# Fitting a nanobody to an FHA domain-containing protein

How can a binder cover exposed nonpolar side chains when charged ones lie among them? Shielding an oily surface from water is favourable, but burying a charge without a partner is costly. One site on an FHA domain-containing protein from Micrococcales poses this problem across its strands and loops. All structures and binding effects here are inferred by computation, not observed.

Target sequence: MHISTGEVVDLDHSLIIGRQPSVSRVLGAVMPRLVQVHSASGDISRSHVEVRLDGWDVLLVDLKATNGTVLVRAGQAPRRLGQGEEAMLLDGDVAELGDGVSLLFEGLL

Starting nanobody: EVQLVESGGGLVQAGESLRLSCAASGSISSIDMMGWYRQPPGKQREGVAAIYSNGALRYAESVKGRFAISKANAKNTVYLQMNSLRPEDTAVYYCKVLIPRGKYWGQGTQVTVSS

In silico complex, binder last:
Amino acid sequence: MHISTGEVVDLDHSLIIGRQPSVSRVLGAVMPRLVQVHSASGDISRSHVEVRLDGWDVLLVDLKATNGTVLVRAGQAPRRLGQGEEAMLLDGDVAELGDGVSLLFEGLL
Amino acid sequence: EVQLVESGGGLVQAGESLRLSCAASGSISSIDMMGWYRQPPGKQREGVAAIYSNGALRYAESVKGRFAISKANAKNTVYLQMNSLRPEDTAVYYCKVLIPRGKYWGQGTQVTVSS
């Protein structure tokens, strides 16, 4: 996962991404890693999205982000996720969080 | 919503073949992934094969070269050709389909391979 700010984060754990991310609850196997991003206007929620590992699947989960999450996939119009929506990530997908912060997913199947 | 109908399971002898099919029906705008998982007796469910909307294929290492996944796009149907079956392939086989905003599982079909 490439953050638009230049960081690269490996998808070896589930991630919670936001301007002040926290683990509200541990369910099942492994605690997620917390990935902090800068939100210049505060448009990014404290815990904005989860990148959840579920077997072979990598899921983008909107954590009821106030200003929403936009999924961008090649060949499709950008789509705003519903609150709490789980969307499958494919290679080359981009998640836009707001404040010019985006997540690029490479090396997926 | 979406309904999955699985077929093709059964009892066979080691070395024989089976073909599983899974048809997806209902309100489907697009499909992100279609695939097969299995649950061997007393074990956790594991991935077997998957086909993704970008054309990528994935196989469990234990089935590479023996199993082949394919799909008929016009029918929203995925197939699993299982050749050279072994007793360790005995499991309940589940179809899985991912669409935007949803994941769906079939009810499972028993595959039993006797020696």

Numbering runs sequentially along each chain rather than following an antibody scheme, and CDR1 to CDR3 are the nanobody's binding loops. Mutations always belong to the binder. Each variant is built on and compared with the baseline, the best design so far.

## N54H and Y59H

In CDR2, N54 grazes target D91 and L109, and Y59 grazes target W56. What do two histidines do to binding?

They leave predicted binding about unchanged, so the baseline stays. H54 rests against target L109 and hydrogen-bonds to its backbone, while H59 remains peripheral. Binder Y52 also gains a hydrogen bond to target D57, but extra contacts need not bring a net benefit.

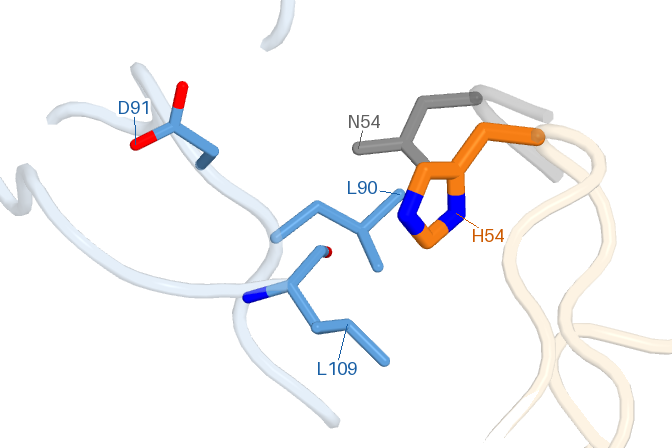
N54H near target L90, D91 and L109, with the old side chain gray, the new one orange and target residues blue. Throughout, dashed lines are the polar contacts of just the one model drawn; the text counts only contacts that most of the models share.

## D32R, Y52K and Y59R

D32 in CDR1 forms a salt bridge with target R73. In CDR2, Y52 lies against target M88 and L109, and Y59 skims target W56. What's the verdict on making all three positive?

Very unfavourable: predicted binding is far weaker, with no reliable pose. D32R may turn an attraction to target R73 into repulsion, though its effect is not isolated.

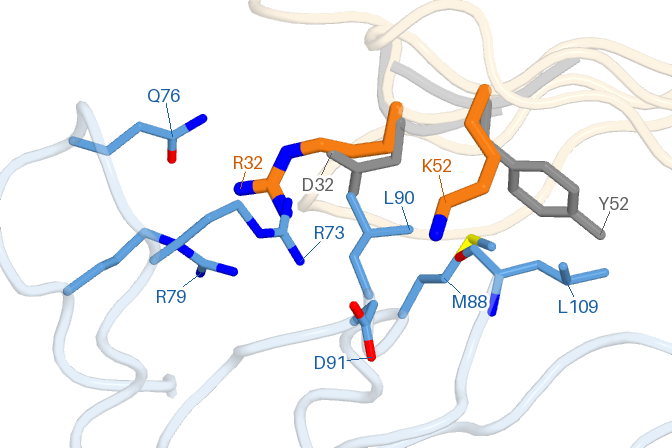
Y52K and D32R laid onto the earlier pose, with target R73, M88 and L109 among the residues drawn.

## M33F, Y59W and K96L

M33 in CDR1 touches target M88, Y59 brushes target W56, and K96 in CDR3 pairs with target D57. Do these mutations push affinity up or down?

Down, in the prediction, and the pose is uncertain. Leucine cannot replace lysine's salt bridge, and the larger rings may fit poorly.

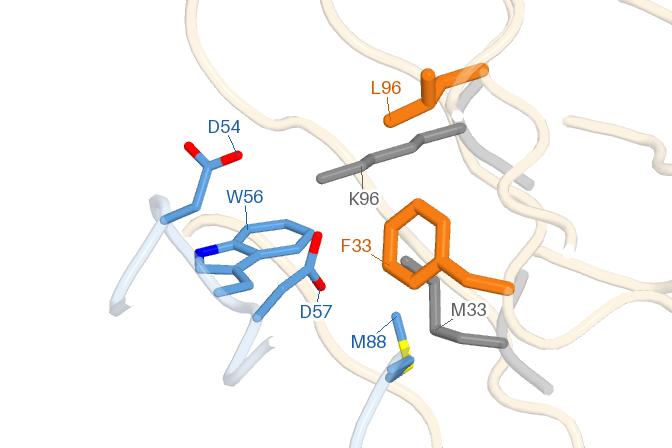
M33F and K96L with target D54, W56, D57 and M88.

## R58S and L98M

R58 in CDR2 lies against target W56 and L109, while L98 in CDR3 meets target M88. Do serine and methionine help or hurt?

Neither, by computation, so the baseline stands. S58 keeps only target W56, whereas the flexible M98 reaches target L59 as well as M88. Binder K103 loses its salt bridge to target D54. Gains and losses may cancel.

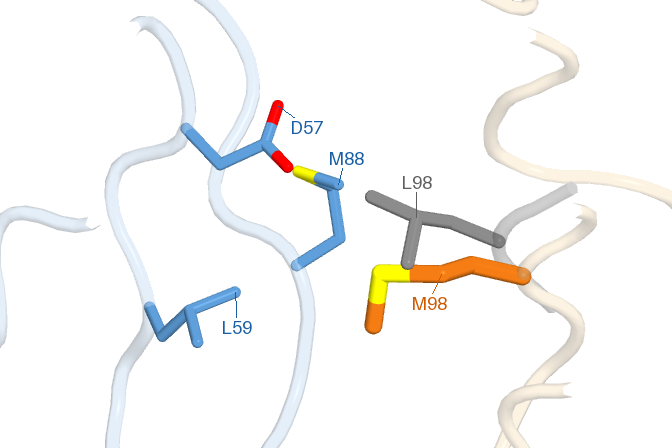
L98M with target D57, L59 and M88.

## D32N and Y52E

D32 pairs with target R73, and Y52 covers target M88 and L109. Is a colleague right to expect this variant to bind more poorly?

Yes, it is predicted to bind far more poorly, and it cannot be placed with confidence. Asparagine gives up the salt bridge, while glutamate may bring an unpaired charge onto nonpolar surface.

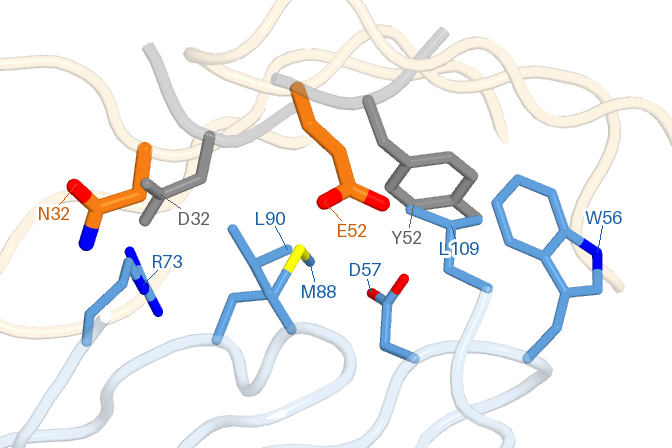
Y52E and D32N with target residues including D57, R73, M88 and L109.

## Y52D and K96W

Y52 contacts target M88 and L109, and K96 balances the charge of target D57. How does this pair affect binding?

It greatly impairs modelled binding and leaves the pose unresolved. A plausible reason is that it removes a partner for target D57 while adding another acid nearby.

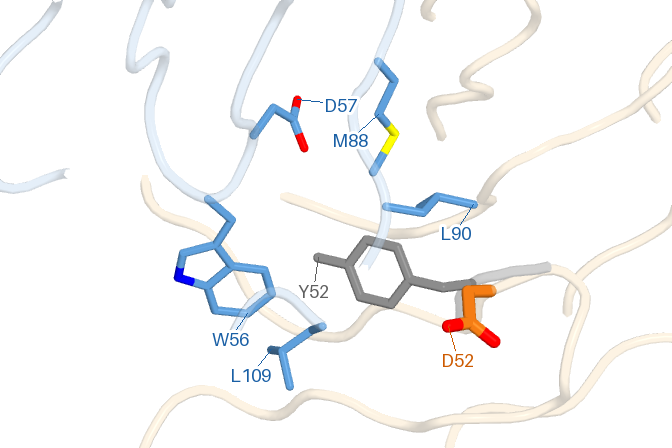
Y52D laid onto the earlier pose, with target W56, D57, M88, L90 and L109.

## Y59S and R101L

Y59 lightly touches target W56. R101 in CDR3 forms a salt bridge with target E85 but sits near the like charge of target R79. What's the verdict here?

Unfavourable, with weaker predicted binding and no dependable pose. Losing the salt bridge may outweigh any relief of repulsion, though Y59S could also contribute.

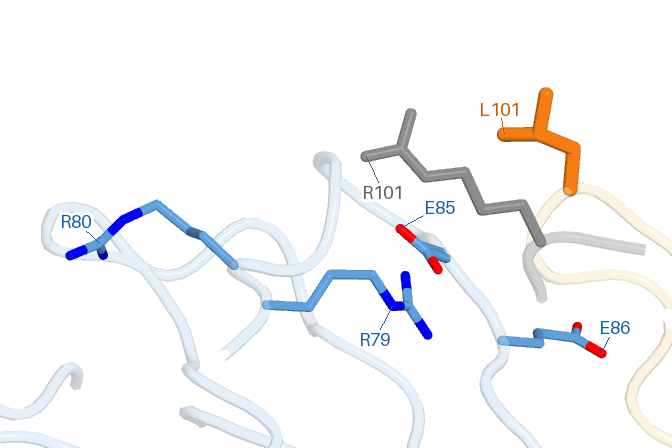
R101L with target R79, R80, E85 and E86.

## R58H and K103R

R58 rests on target W56 and L109, and K103 in CDR3 pairs with target D54. Does affinity rise or fall?

Its predicted value falls, and the binder's position becomes doubtful. K103R preserves the charge, so side-chain shape may matter at either position, but the cause is unclear.

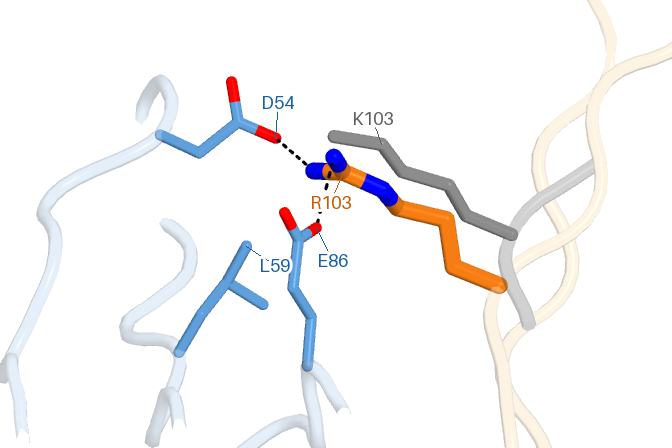
K103R with target D54, L59 and E86.

## N54V and R58V

N54 sits at the edge of target D91 and L109, while R58 spans target W56 and L109. Do two valines help or hurt?

They hurt greatly in the model, which finds no convincing pose. Branched valine may distort CDR2. Shortening R58 seems an incomplete explanation, since serine is tolerated alongside L98M.

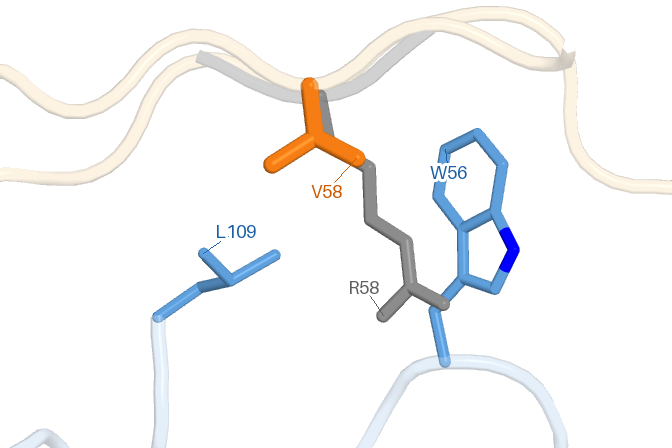
R58V laid onto the earlier pose, with target W56 and L109.

## Y52W, R58T and P100V

Y52 touches target M88 and L109, R58 touches target W56 and L109, and P100 in CDR3 grazes target R79. Is it true that this variant binds less well than the baseline?

Yes, predicted binding is much weaker, without a trustworthy pose. Tryptophan may crowd the interface, but any of the three mutations could be responsible.

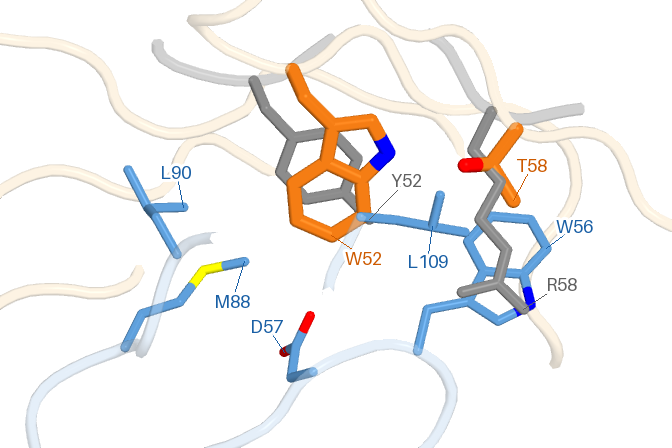
Y52W and R58T with target W56, D57, M88, L90 and L109.

## N54S, R58N and L98I

N54 brushes target D91 and L109, R58 meets target W56 and L109, and L98 meets target M88. What do these mutations do to binding?

They impair it, by computation. The pose is too uncertain for contacts to explain the loss.

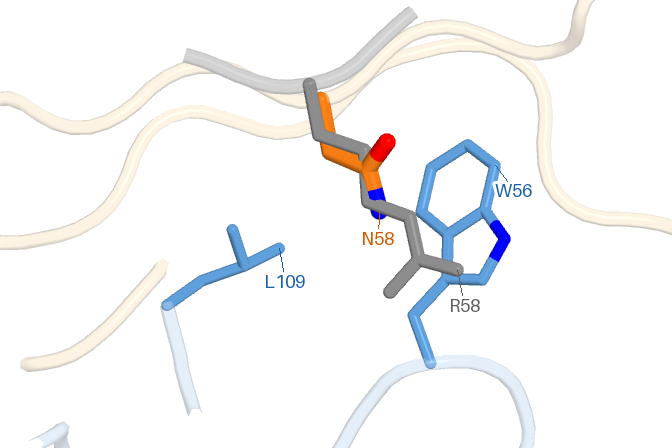
R58N with target W56 and L109.

## L98V and P100N

In CDR3, L98 rests on target M88 and P100 only skims target R79. What's the verdict on this pair?

Favourable: predicted binding improves, and both mutations enter the baseline. V98 keeps target M88, and N100 settles against target R79. Binder R58 gains a hydrogen bond to the backbone of target W56, while binder K103 trades target D54 for D57. A smaller side chain and the release of proline's constraint may let the loop sit better.

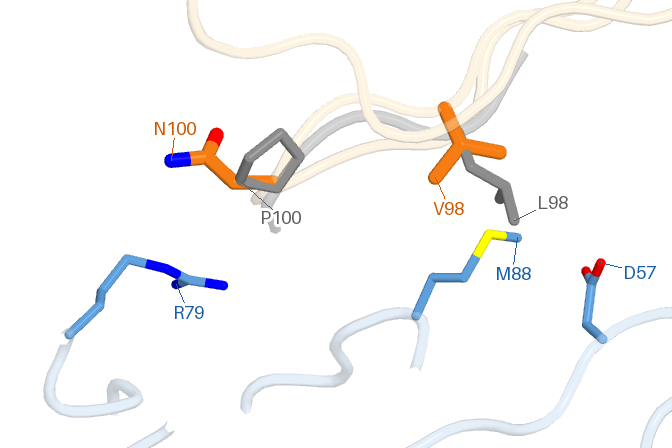
L98V and P100N with target D57, R79 and M88.

## A56I and R101F

A56 in CDR2 grazes target L109, and R101 now makes only slight contact with target E85. Do these larger-surfaced nonpolar residues push affinity up or down?

Down, the model predicts, so the baseline holds. I56 stays marginal, but F101 nestles among target L71, V72, R73, R79, A87 and D93 and forms a backbone-to-backbone hydrogen bond with target M88. Meanwhile, binder M33 and Y52 lose target M88, and binder R58 loses its hydrogen bond. Those losses may outweigh the ring's gains.

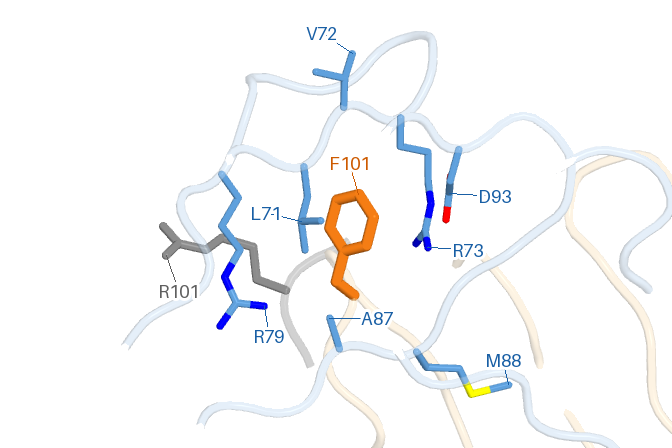
R101F, with the old binder laid onto the new pose, near target residues including L71, V72, R73 and M88.

## R101F and K103Q

R101 skims target E85, while K103 forms salt bridges with target D57 and E86. Does this combination help or hurt?

It helps predicted binding, and both mutations are carried forward. The pose shifts. F101 lies against target L71, V72, R73 and D93, again bonding backbone to backbone with target M88. Q103 covers that methionine, and binder D32 gains a hydrogen bond to target Q76.

Because R101F also appears in the preceding, poorer variant, its value seems to depend on context. Neutral glutamine may suit this pose better than lysine, although A56I is also absent here.

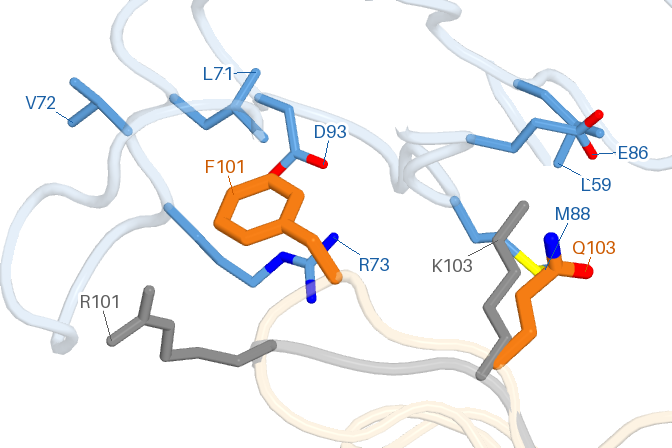
R101F and K103Q, with the old binder laid onto the new pose, near target residues including L71, R73, E86 and M88.

## A56P, R58K and Y59P

A56 grazes target L109 and Y59 grazes target W56. R58 touches both and hydrogen-bonds to the backbone of target W56. Is a colleague right to expect weaker binding?

Yes, the prediction is weaker. K58 keeps the packing but loses the hydrogen bond, P56 has no lasting contact, and P59 stays peripheral. The prolines may strain the CDR2 backbone.

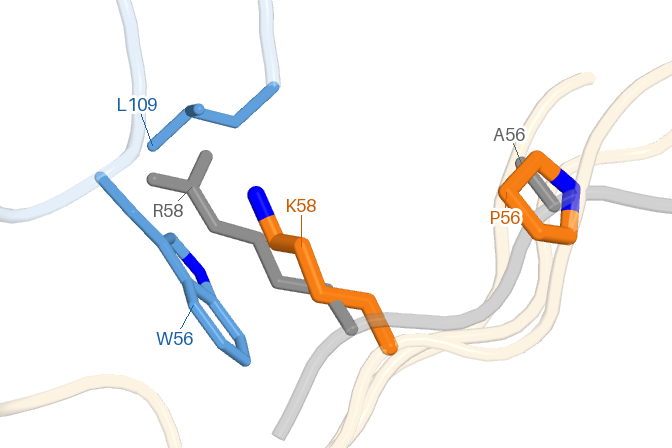
R58K and A56P with target W56 and L109.

## Y52K, A56I and G102T

Y52 now lies against target L90 and L109, A56 brushes target L109, and G102 in CDR3 has no consistent contact. What do these mutations do to binding?

They enhance predicted binding, and all three join the baseline. K52 lies along target L109 and hydrogen-bonds to its backbone, a role suited to lysine's hydrocarbon stem and polar tip. I56 makes no stable contact, and T102 grazes target R79 and E85. Binder M33 gains target L90 and framework Y37 bonds to target W56, though binder R58 loses its hydrogen bond.

No mutation earns sole credit. Y52K and A56I each appear in earlier, poorer variants, again suggesting that context matters.

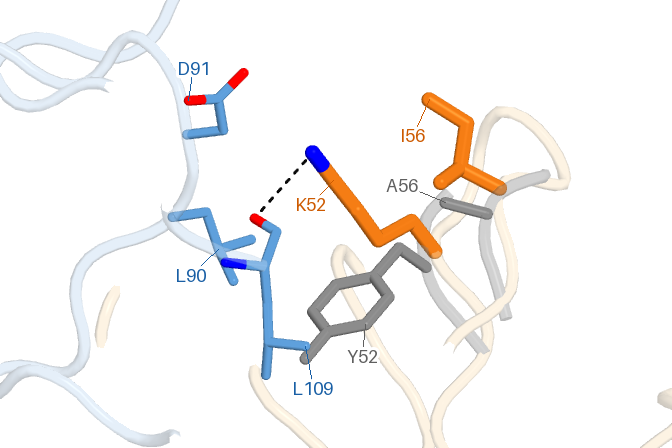
Y52K and A56I with target L90, D91 and L109.

## N100R and Q103R

N100 lightly touches target R73, Q76 and R79. Q103 hydrogen-bonds to target E86 and covers target M88. What's the verdict on two arginines?

Unfavourable, with weaker modelled binding. R103 forms salt bridges with target D54, D57 and E86, and R100 bonds to the backbone of target A77. However, binder F101 loses target V72 and D93, and binder Y37 loses its bond to target W56. The new bridges may not repay that disruption.

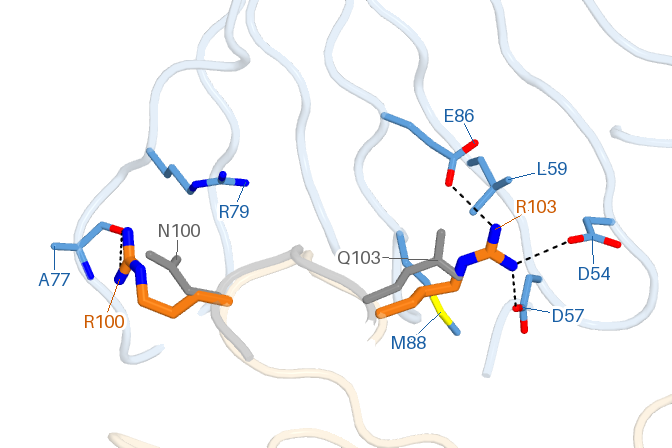
Q103R and N100R with target residues including D54, D57, A77, R79 and E86.

## R58S and Y59D

R58 contacts target W56 and L109, and Y59 skims target W56. Does affinity move up or down?

In neither direction, it seems from the prediction, so the baseline remains. S58 retains target W56 and D59 only brushes it. Arginine's reach to target L109 appears dispensable.

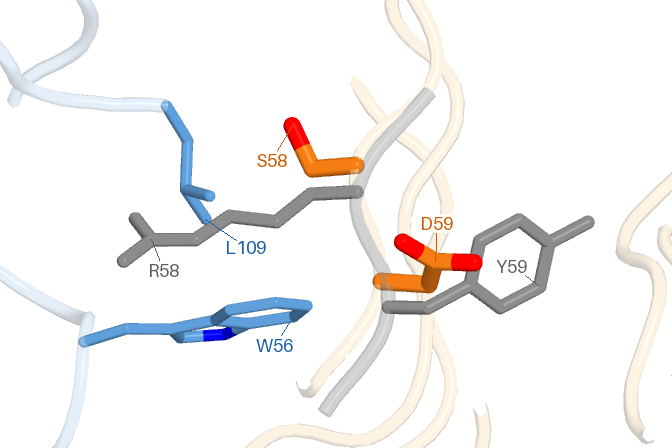
R58S and Y59D with target W56 and L109.

## D32T and R58S

D32 lies against target R73, forms a salt bridge with it and hydrogen-bonds to target Q76. R58 touches target W56 and L109. Does this pair help or hurt?

It hurts predicted binding. T32 keeps only a hydrogen bond to target R73, and S58 keeps target W56. Since R58S appears in two neutral variants, the lost salt bridge is the likelier cause.

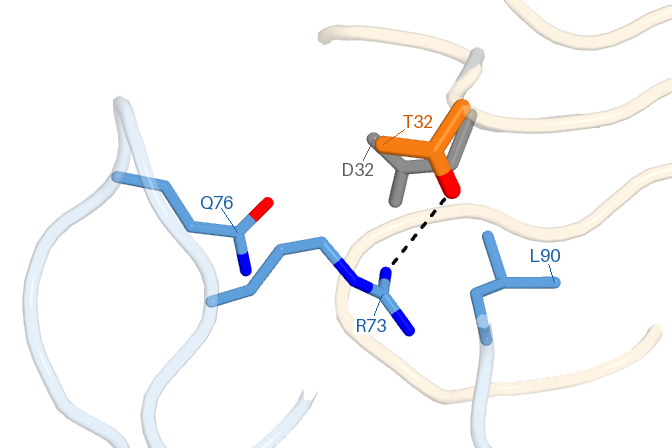
D32T with target R73, Q76 and L90.

## What this target asks of a binder

The best design carries Y52K, A56I, L98V, P100N, R101F, G102T and K103Q. It is predicted to bind far better than the starting nanobody, with a confidently modelled interface.

Final sequence: EVQLVESGGGLVQAGESLRLSCAASGSISSIDMMGWYRQPPGKQREGVAAIKSNGILRYAESVKGRFAISKANAKNTVYLQMNSLRPEDTAVYYCKVVINFTQYWGQGTQVTVSS

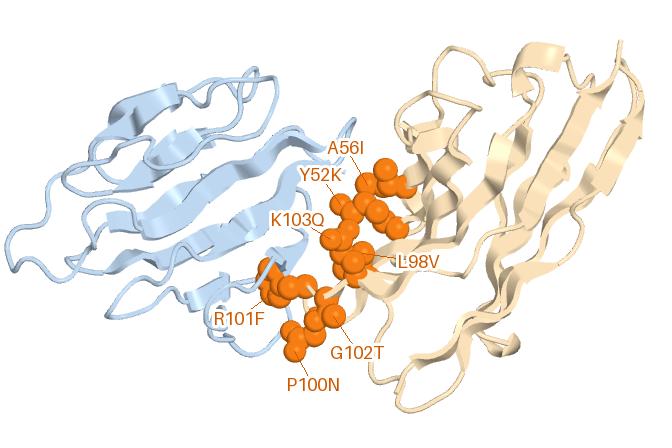
The final complex, with the target pale blue, the binder pale orange and side chains that differ from the start as orange spheres.

In CDR3, the predictions favour an aromatic ring at binder position 101 against target L71, V72, R73, L89 and D93. They accompany it with compact, nonpolar V98 and neutral, polar Q103, both covering target M88.

Around target L90 and L109, they favour nonpolar packing from binder M33 and A50, with a long hydrogen-bond donor at position 52 reaching the target backbone. Binder Y37 supplies hydrogen bonds to target W56 and D57. The charges worth keeping are an acid at binder position 32 for target R73 and a base at 96 for target D57, since every variant replacing either fares worse.

Binder positions 58 and 59 tolerate some small polar residues. The predictions discourage acids at 52, prolines in CDR2 and added arginines that unseat F101, although each was tried only alongside other mutations.